# Fitting a minibinder to a bacterial DUF1579 protein

Our target is a bacterial protein of the DUF1579 family: MIALSAITSLVGTWRGENQLWLAPGEPVRKSETTAEIEIVAHAQFTEMRYQWADEGHPQEGRIILGQSGDDVKAVWFDTWHMANQFMLCDGRVDGGAASVRGAYAAPPGPDWGWRVAFEPRGADAFRFTMYNITPDGQEFLAVEVLYSRTG

We start from this 74-residue minibinder: MKLTEKEIRKKVAYEFYKAQLVDPFKELAEADTDEEARKALRKIASGDPEDNLAPLLFPLAYYIEQAREENEKQ

This is the structural model for those sequences.
């Protein structure tokens, strides 16, 4: 029995504009982005692969999601955000939307949270977002893409 | 006693340098001009794969703001 994977309604190819905020109140950094979302591993997982750029330098990332009921587990990496490390994330599906949270080290202080979210906007668009979460639980938008379907 | 904006930045940047032991945070902590600070921040933001410093820009900015708020309560 193949479990329903989060974001399966988003299978296809996508294009958009990546928006990155390095810090609160800083000017947004913009780049073109493409993404592919596929069902993988014997239809047991959903994978998003995406490309973007930081000041013209190519970057890419991947997030693989598995699901048990409404609970989601994900593995995420990105060549800019995570370098050669990956982030283990946990979260939930709600309707066609999904949100997962992990953490990263920020010495000298405590670990910070990081949330990745998928919000469908009809059949041919979705919002892909990422948030910094302070040690005391405040969320700040760090990445936003409004993806449009190309296939 | 209240610190200046520059003194707050230097204090926080120095704490990051002590925790990370990488030169760009030291350069930021020792920067006396806006141009020097901007150069250090660009090095942090450049994303050298061996250092992986760019993700720390947000915590750095947040702790500077926290220090600013605490300073205003003096």
């Amino acid at each position: 029995m193949i479990a329903l994977s989060a974001i399966t309604s988003l299978v296809g190819t996508w294009r958009g504009e990546n928006q990155l905020w390095l810090a609160p109140g800083e000017p947004v950094r913009k780049s073109e982005t493409t993404a592919e979302i596929e069902i993988v591993a014997h239809a047991q997982f959903t994978e998003m692969r995406y490309q973007w750029a930081d000041e013209g330098h190519p970057q890419e990332g991947r997030i693989i999601l598995g699901q048990s009921g409404d609970d989601v587990k994900a593995v995420w990496f990105d060549t800019w955000h995570m370098a050669n490390q990956f982030m283990l994330c946990d979260g939930r599906v709600d309707g066609g939307a999904a949100s997962v949270r992990g953490a990263y080290a920020a010495p000298p202080g405590p670990d910070w949270g990081w949330r990745v979210a998928f919000e469908p906007r009809g059949a041919d668009a979705f919002r892909f977002t990422m948030y910094n979460i302070t040690p005391d639980g405040q969320e700040f938008l760090a990445v936003e893409v409004l993806y449009s379907r190309t296939g | 006693m209240k610190l200046t904006e520059k003194e707050i930045r230097k204090k926080v940047a120095y704490e990051f340098y002590k925790a990370q032991l990488v030169d760009p945070f030291k350069e930021l902590a020792e920067a006396d001009t806006d141009e020097e600070a901007r150069k250090a921040l660009r090095k942090i933001a450049s994303g050298d794969p061996e250092d992986n410093l760019a993700p720390l820009l947000f915590p750095l900015a947040y702790y500077i703001e926290q220090a600013r708020e605490e300073n205003e309560k003096q």

Let's get to know the site. The target's strands supply the aromatic residues Tyr104, Trp112, Trp114 and Phe140. Its loops add Leu22 to Pro24, Trp80 to Ala83, and a proline-rich stretch from Ala105 to Pro110. The binder lays helix 4 across this largely nonpolar surface, while helix 1 meets the target's Pro107 and Pro108.

Every structure and binding outcome here is a computed prediction, and nothing has been measured. We compare each mutant with its parent, the best design so far.

## 1. P49Y/A54V/F58M

Judged against the parent, our starting design, this mutant's predicted hold on the target is far looser. In the parent, Phe58 of helix 4 nestles among the target's Ala23, Pro24, Trp112, Asn132 and Phe140. Ala54 rests on target Trp80, and the loop residue Pro49 grazes target Ala83. The mutant cannot be placed reliably. Losing the ring at 58 is a plausible cause, but we cannot separate the three mutations.

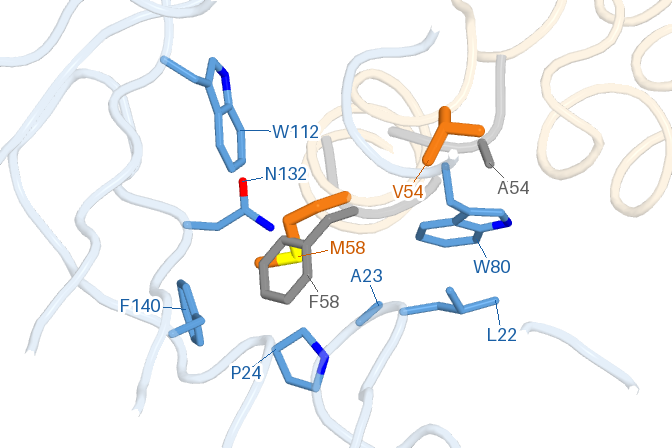
F58M and A54V near target Pro24, Trp80, Trp112 and Phe140, with old side chains gray, new ones orange and target residues blue. These views use one predicted model apiece and draw its polar contacts as dashes; the description keeps to bonds found in a majority of the models.

## 2. A19K/A45L/N52Y

This combination confers greatly diminished predicted binding. The parent's Ala19, in helix 1, lies against target Pro107 and Pro108. Its Ala45, in helix 3, brushes target Asp54 and Trp80, and its loop residue Asn52 meets target Ala83. All three replacements are larger, so crowding is possible, though we have no trustworthy complex in which to check.

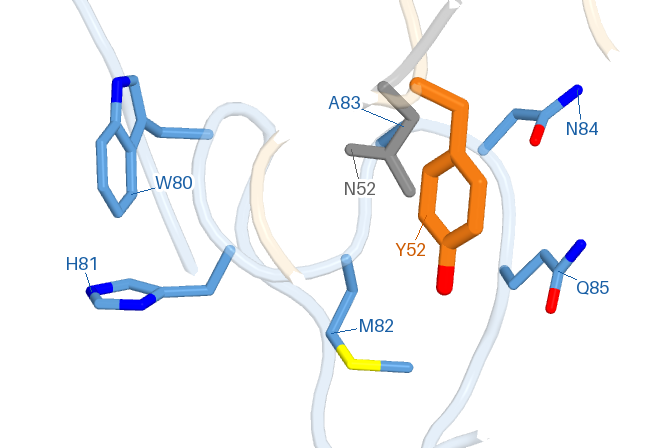
N52Y beside the target stretch from Trp80 to Gln85.

## 3. P59Y

We try P59Y, and modelled binding drops sharply. Pro59, in helix 4, fits against the target's Tyr104, Ala106 and Trp112, and with tyrosine there, no dependable binding mode emerges. A compact ring probably suits this space between aromatic side chains better than a long phenol does.

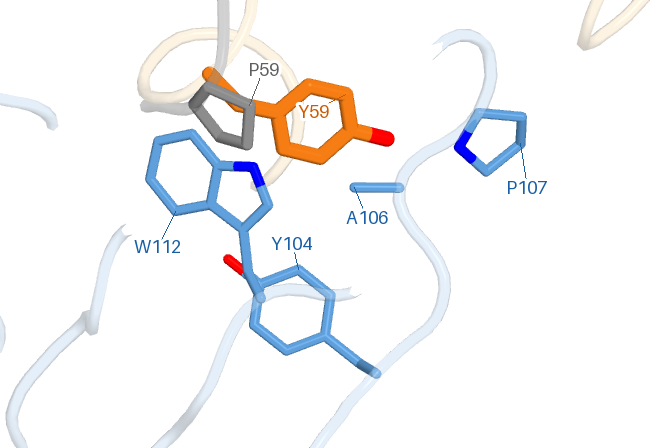
P59Y with target Tyr104, Ala106, Pro107 and Trp112.

## 4. N52R/A54Q/L56E

This mutant's predicted hold is neither appreciably firmer nor looser, and we keep the parent. There, Asn52, Ala54 and Leu56 touch the target's Ala83, Trp80 and Ala106, respectively. Now Arg52 and Glu56 find no lasting partner, and Gln54 only skims target His81. The binder also shifts, and its Tyr62 leaves target Phe140. The contacts don't explain why these losses are tolerated.

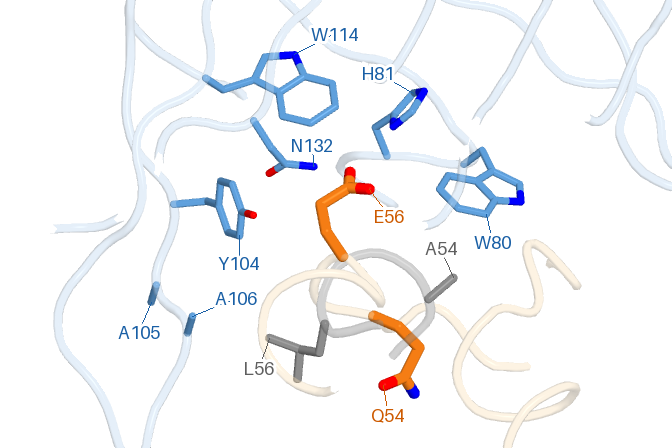
L56E and A54Q with target Trp80, His81, Tyr104 and Ala106.

## 5. Y62N

Relative to the parent, Y62N confers diminished predicted binding. Tyr62, in helix 4, spans the target's Trp112, Thr134 and Phe140, whereas the short, polar asparagine reaches only Trp112. The binder's Phe58 also trades target Ala23, Trp112 and Asn132 for Leu20 and Trp80. A new salt bridge joins binder Arg42 to target Asp54, but apparently cannot make up for the lost aromatic packing.

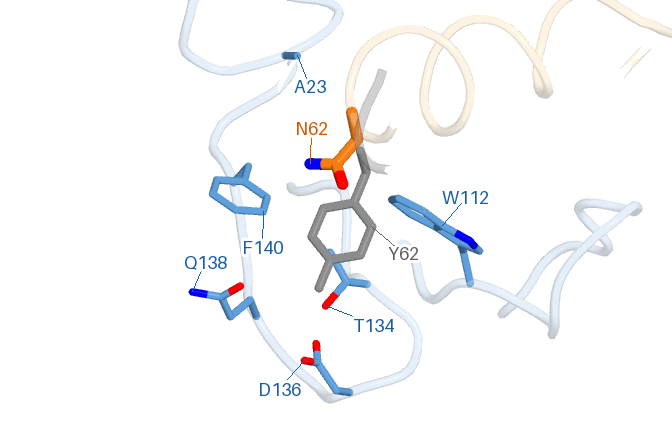
Y62N with target Trp112, Thr134 and Phe140.

## 6. Y62H

We try histidine at the same position, and computed binding falls. His62 touches the same target residues as tyrosine, namely Trp112, Thr134 and Phe140, so the partners alone don't explain the result. Perhaps a smaller, more polar ring covers this patch less well.

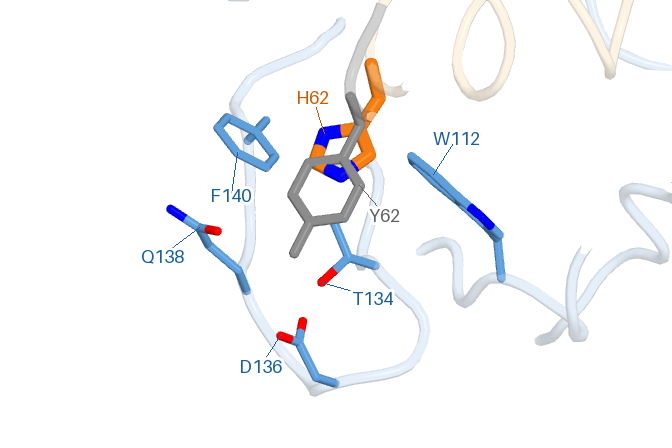
Y62H with target Trp112, Thr134, Gln138 and Phe140.

## 7. A31E

With A31E, the predicted hold is much looser than the parent's. Ala31 sits in a binder loop with no persistent target contact, yet the mutant has no convincing placement. Interface contacts offer no explanation. An effect on the binder's own fold is conceivable, but that is a guess.

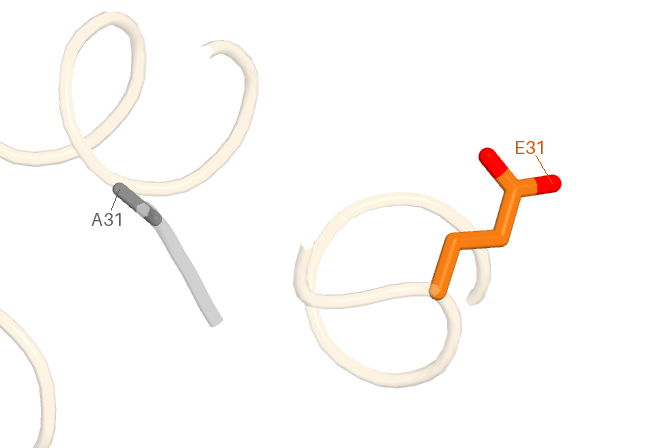
A31E, with the mutant laid onto the parent's pose and no target residue close enough to draw.

## 8. P55S

P55S confers a large loss of predicted binding. Pro55, early in helix 4, leans on the target's His81, and with serine the binder's position becomes uncertain. We might infer that a small hydroxyl side chain offers too little nonpolar surface here.

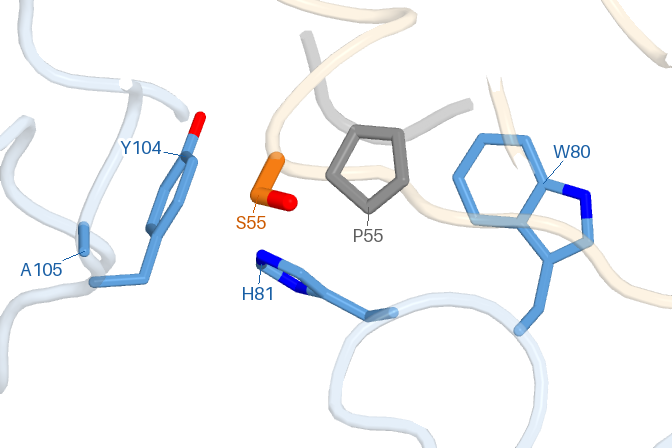
P55S with target Trp80, His81, Tyr104 and Ala105.

## 9. F16Y/A19Q/F58L

We try these three together, and modelled binding drops. Each position keeps its partners: Tyr16 meets target Pro108, Gln19 meets target Pro107 and Pro108, and Leu58 inherits the phenylalanine's neighbours.

The binder as a whole moves, however. It picks up contacts with target His57 and Leu22, and its Asn52 leaves target Ala83 to hydrogen-bond with the backbone of target Trp80. Meanwhile, binder Leu56 and Pro59 lose target Ala106 and Tyr104, respectively. The new seating may be the cost, though we cannot assign it to one mutation.

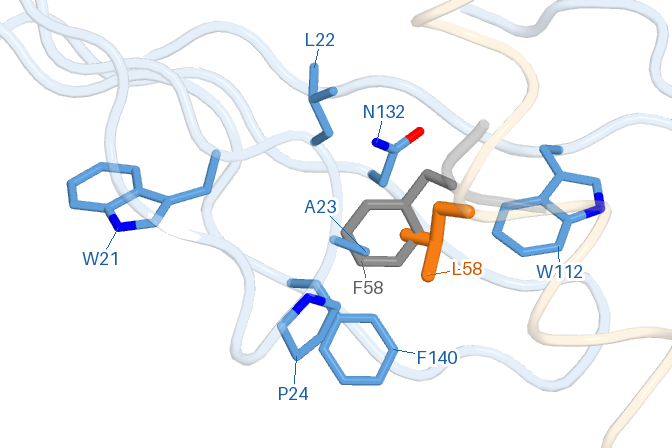
F58L with target Ala23, Pro24, Trp112, Asn132 and Phe140.

## 10. F16S/A19E/F58I

Judged against the parent, this mutant's expected grip is far weaker. Its complex is too uncertain for us to read new contacts. Serine and glutamate put polar groups where Phe16 and Ala19 lay on the target's proline-rich loop, while isoleucine replaces the flat ring at 58 with a branched chain. Any of these could spoil the fit.

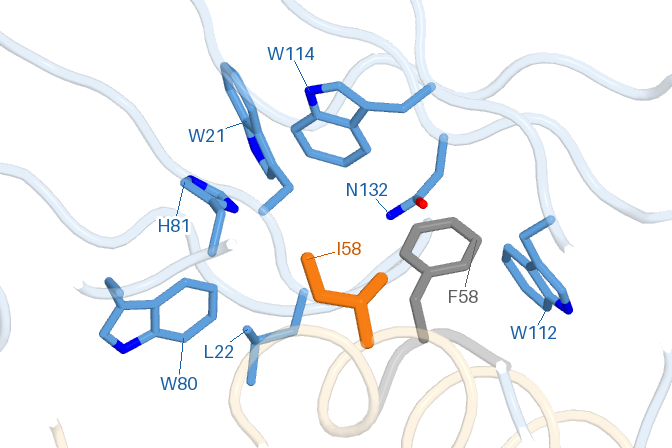
F58I with target Leu22, Trp80, His81, Trp112 and Trp114.

## 11. F16M

On its own, F16M confers weaker predicted binding. Phe16, in helix 1, rests on target Pro108, while methionine only grazes Pro107 and Pro108. The binder's Gln20 loses its hydrogen bond to the backbone of target Pro107, and its Phe58 moves from target Ala23 and Trp112 to Leu20, Trp80 and His81. Aromatic faces stack well on proline rings, so Phe16 may help keep the whole binder aligned.

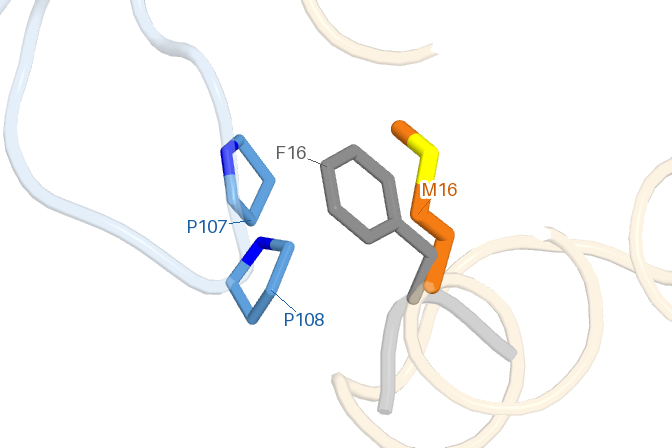
F16M with target Pro107 and Pro108.

## 12. F16R/L56I/P59V

We try this trio, and computed binding falls steeply. In the parent, Phe16 covers target Pro108, Leu56 meets target Ala106, and Pro59 meets target Tyr104, Ala106 and Trp112. No reliable arrangement replaces those contacts. The charge at 16 could be responsible, as could the two beta-branched side chains, which bring bulk close to the backbone of helix 4.

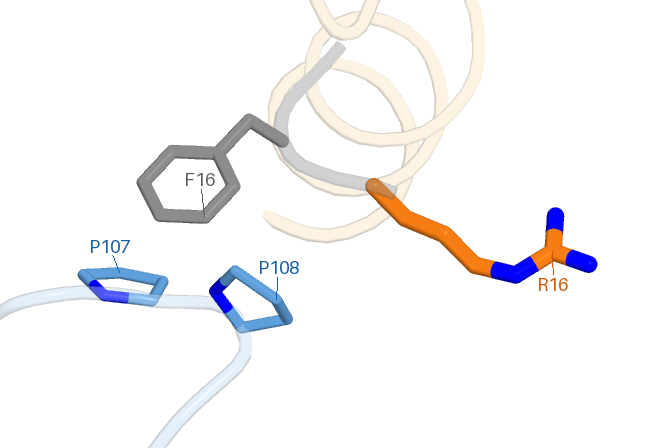
F16R near target Pro107 and Pro108, with the mutant laid onto the parent's pose.

## 13. F16M/F58I/Y62H

Here the predicted hold is far looser, and the binder has no well-defined position. The mutations replace the rings that cover target Pro108 and the patch around target Trp112 and Phe140. F16M and Y62H were each unfavourable alone, so their costs may add up. The share due to F58I is unknown.

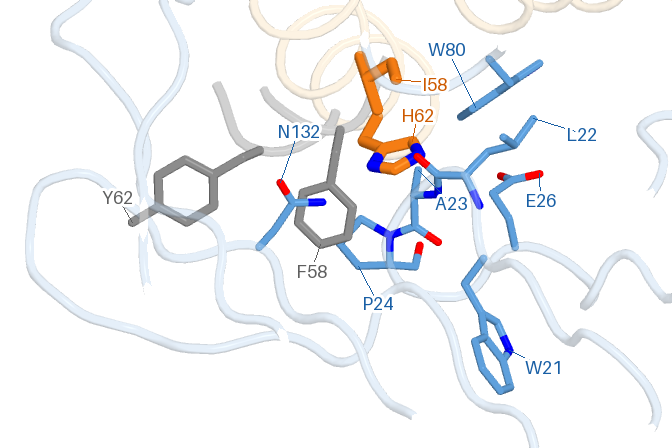
F58I and Y62H near target Leu22, Ala23, Pro24 and Asn132, with the mutant laid onto the parent's pose.

## 14. L57M/P59I/Y62Q

These helix 4 mutations confer much poorer predicted binding. The parent's Leu57 touches target Leu22, while its Pro59 and Tyr62 both lie against target Trp112. We get no credible view of the new contacts. The single mutants make positions 59 and 62 reasonable suspects, without clearing 57.

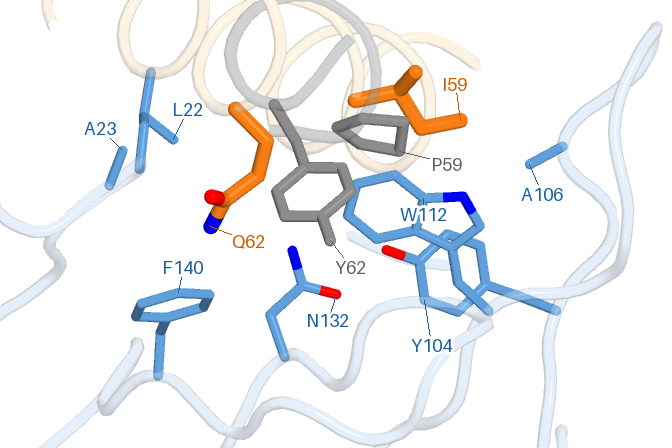
Y62Q and P59I with target Tyr104, Ala106, Trp112 and Phe140.

## 15. P55L

We try P55L, and modelled binding rises. Where proline touched only the target's His81, leucine keeps that contact and extends to Tyr104 and Trp114. Recall that serine fared badly here. Together, the two results suggest that this position benefits from a nonpolar side chain long enough to reach the target's aromatic rings. This mutant becomes the parent.

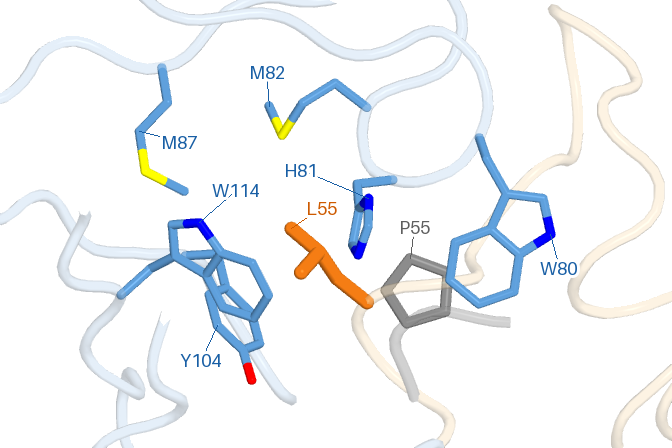
P55L with target His81, Tyr104 and Trp114.

## 16. F16Y/L56I/Y63F

Judged against the new parent, this mutant's predicted hold is far looser, with no secure placement. The mutations look conservative, but Y63F removes the hydroxyl from a helix 4 residue that, in the starting design, both touches and hydrogen-bonds to target Trp112. That loss may matter. However, F16Y near target Pro108 and L56I near target Ala106 have each appeared in another unfavourable combination, so the cause stays open.

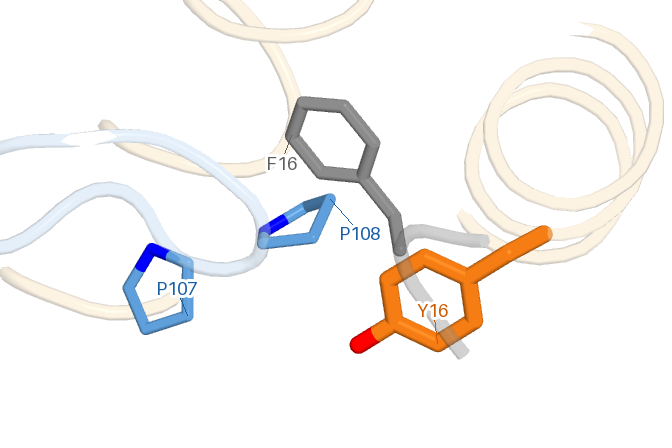
F16Y near target Pro107 and Pro108, with the mutant laid onto the parent's pose.

## 17. K18E/A54S/L57T

Added to the P55L parent, this set confers improved predicted binding. Ser54 keeps alanine's contact with target Trp80 and adds a hydrogen bond to its backbone. Leu57, which in this parent also lies on Trp80, becomes a threonine that just brushes target Leu22. Position 18, in helix 1, has no regular partner before or after, and binder Pro49 loses target Asn84.

The new hydrogen bond is an attractive explanation, although no mutant isolates it. We carry all three mutations forward.

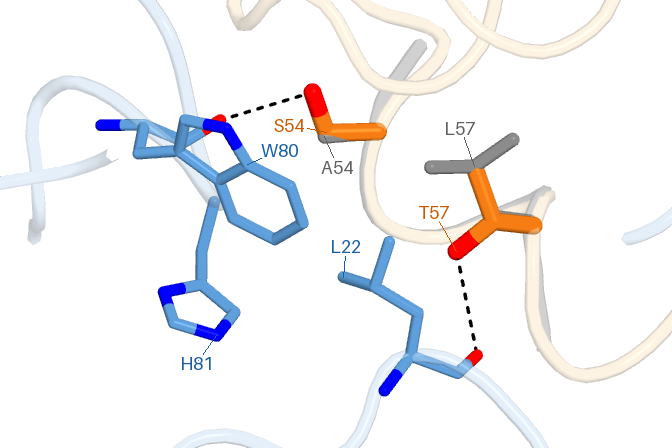
A54S and L57T with target Leu22, Trp80 and His81.

## 18. L21G/R42E/D51Y

We try these on the updated parent, and computed binding rises, so we keep them. Positions 21 and 51 lie in binder loops and 42 in helix 3, and none engages the target consistently, before or after. Elsewhere, binder Asn52 gains contact with target Met82, the backbone of binder Leu55 hydrogen-bonds to target Tyr104, and binder Phe58 loses target Leu22. The benefit seems indirect, perhaps a small adjustment of the binder's shape, and we cannot credit any one mutation.

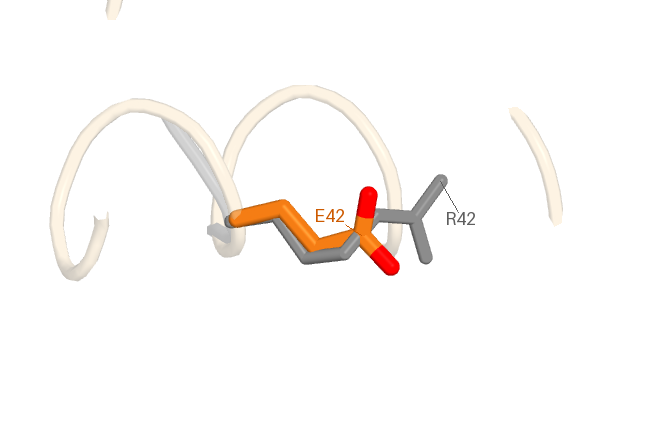
R42E, with no target residue close enough to draw.

## What this target wants

Our best design carries K18E/L21G/R42E/D51Y/A54S/P55L/L57T. Its interface is confidently modelled, and it is predicted to bind far better than the starting design.

Here is its sequence: MKLTEKEIRKKVAYEFYEAQGVDPFKELAEADTDEEARKALEKIASGDPEYNLSLLTFPLAYYIEQAREENEKQ

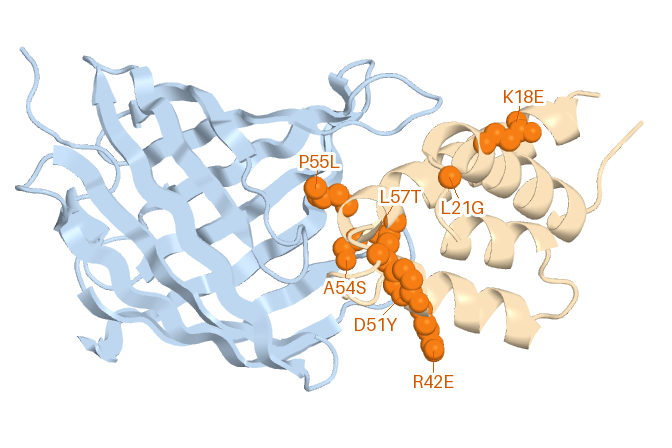
The whole final complex, with the target pale blue, the binder pale orange and side chains that differ from the start as orange spheres.

The predictions favour a largely nonpolar face on helix 4. They prefer leucine at 55, reaching target His81, Tyr104 and Trp114, a compact proline at 59, and tyrosine at 62 across target Trp112, Thr134 and Phe140. Single mutants support each of those choices. The binder's Phe58 and Tyr63 also meet target Trp112 and look worth keeping, though that evidence comes from combinations.

Around this core, the predictions favour Phe16 and, less certainly, a small Ala19 against the target's prolines. The binder's polar Gln20, Asn52 and Ser54 hydrogen-bond to the target backbone at Pro107, Ala83 and Trp80, respectively, although positions 52, 54 and 56 tolerated a joint replacement.

The changes to avoid, by these predictions, are serine at 55, a bulky ring at 59, smaller polar residues at 62, and loss of the ring at 16. Also avoid assuming that positions outside the interface are neutral, since mutations there move predicted binding in both directions.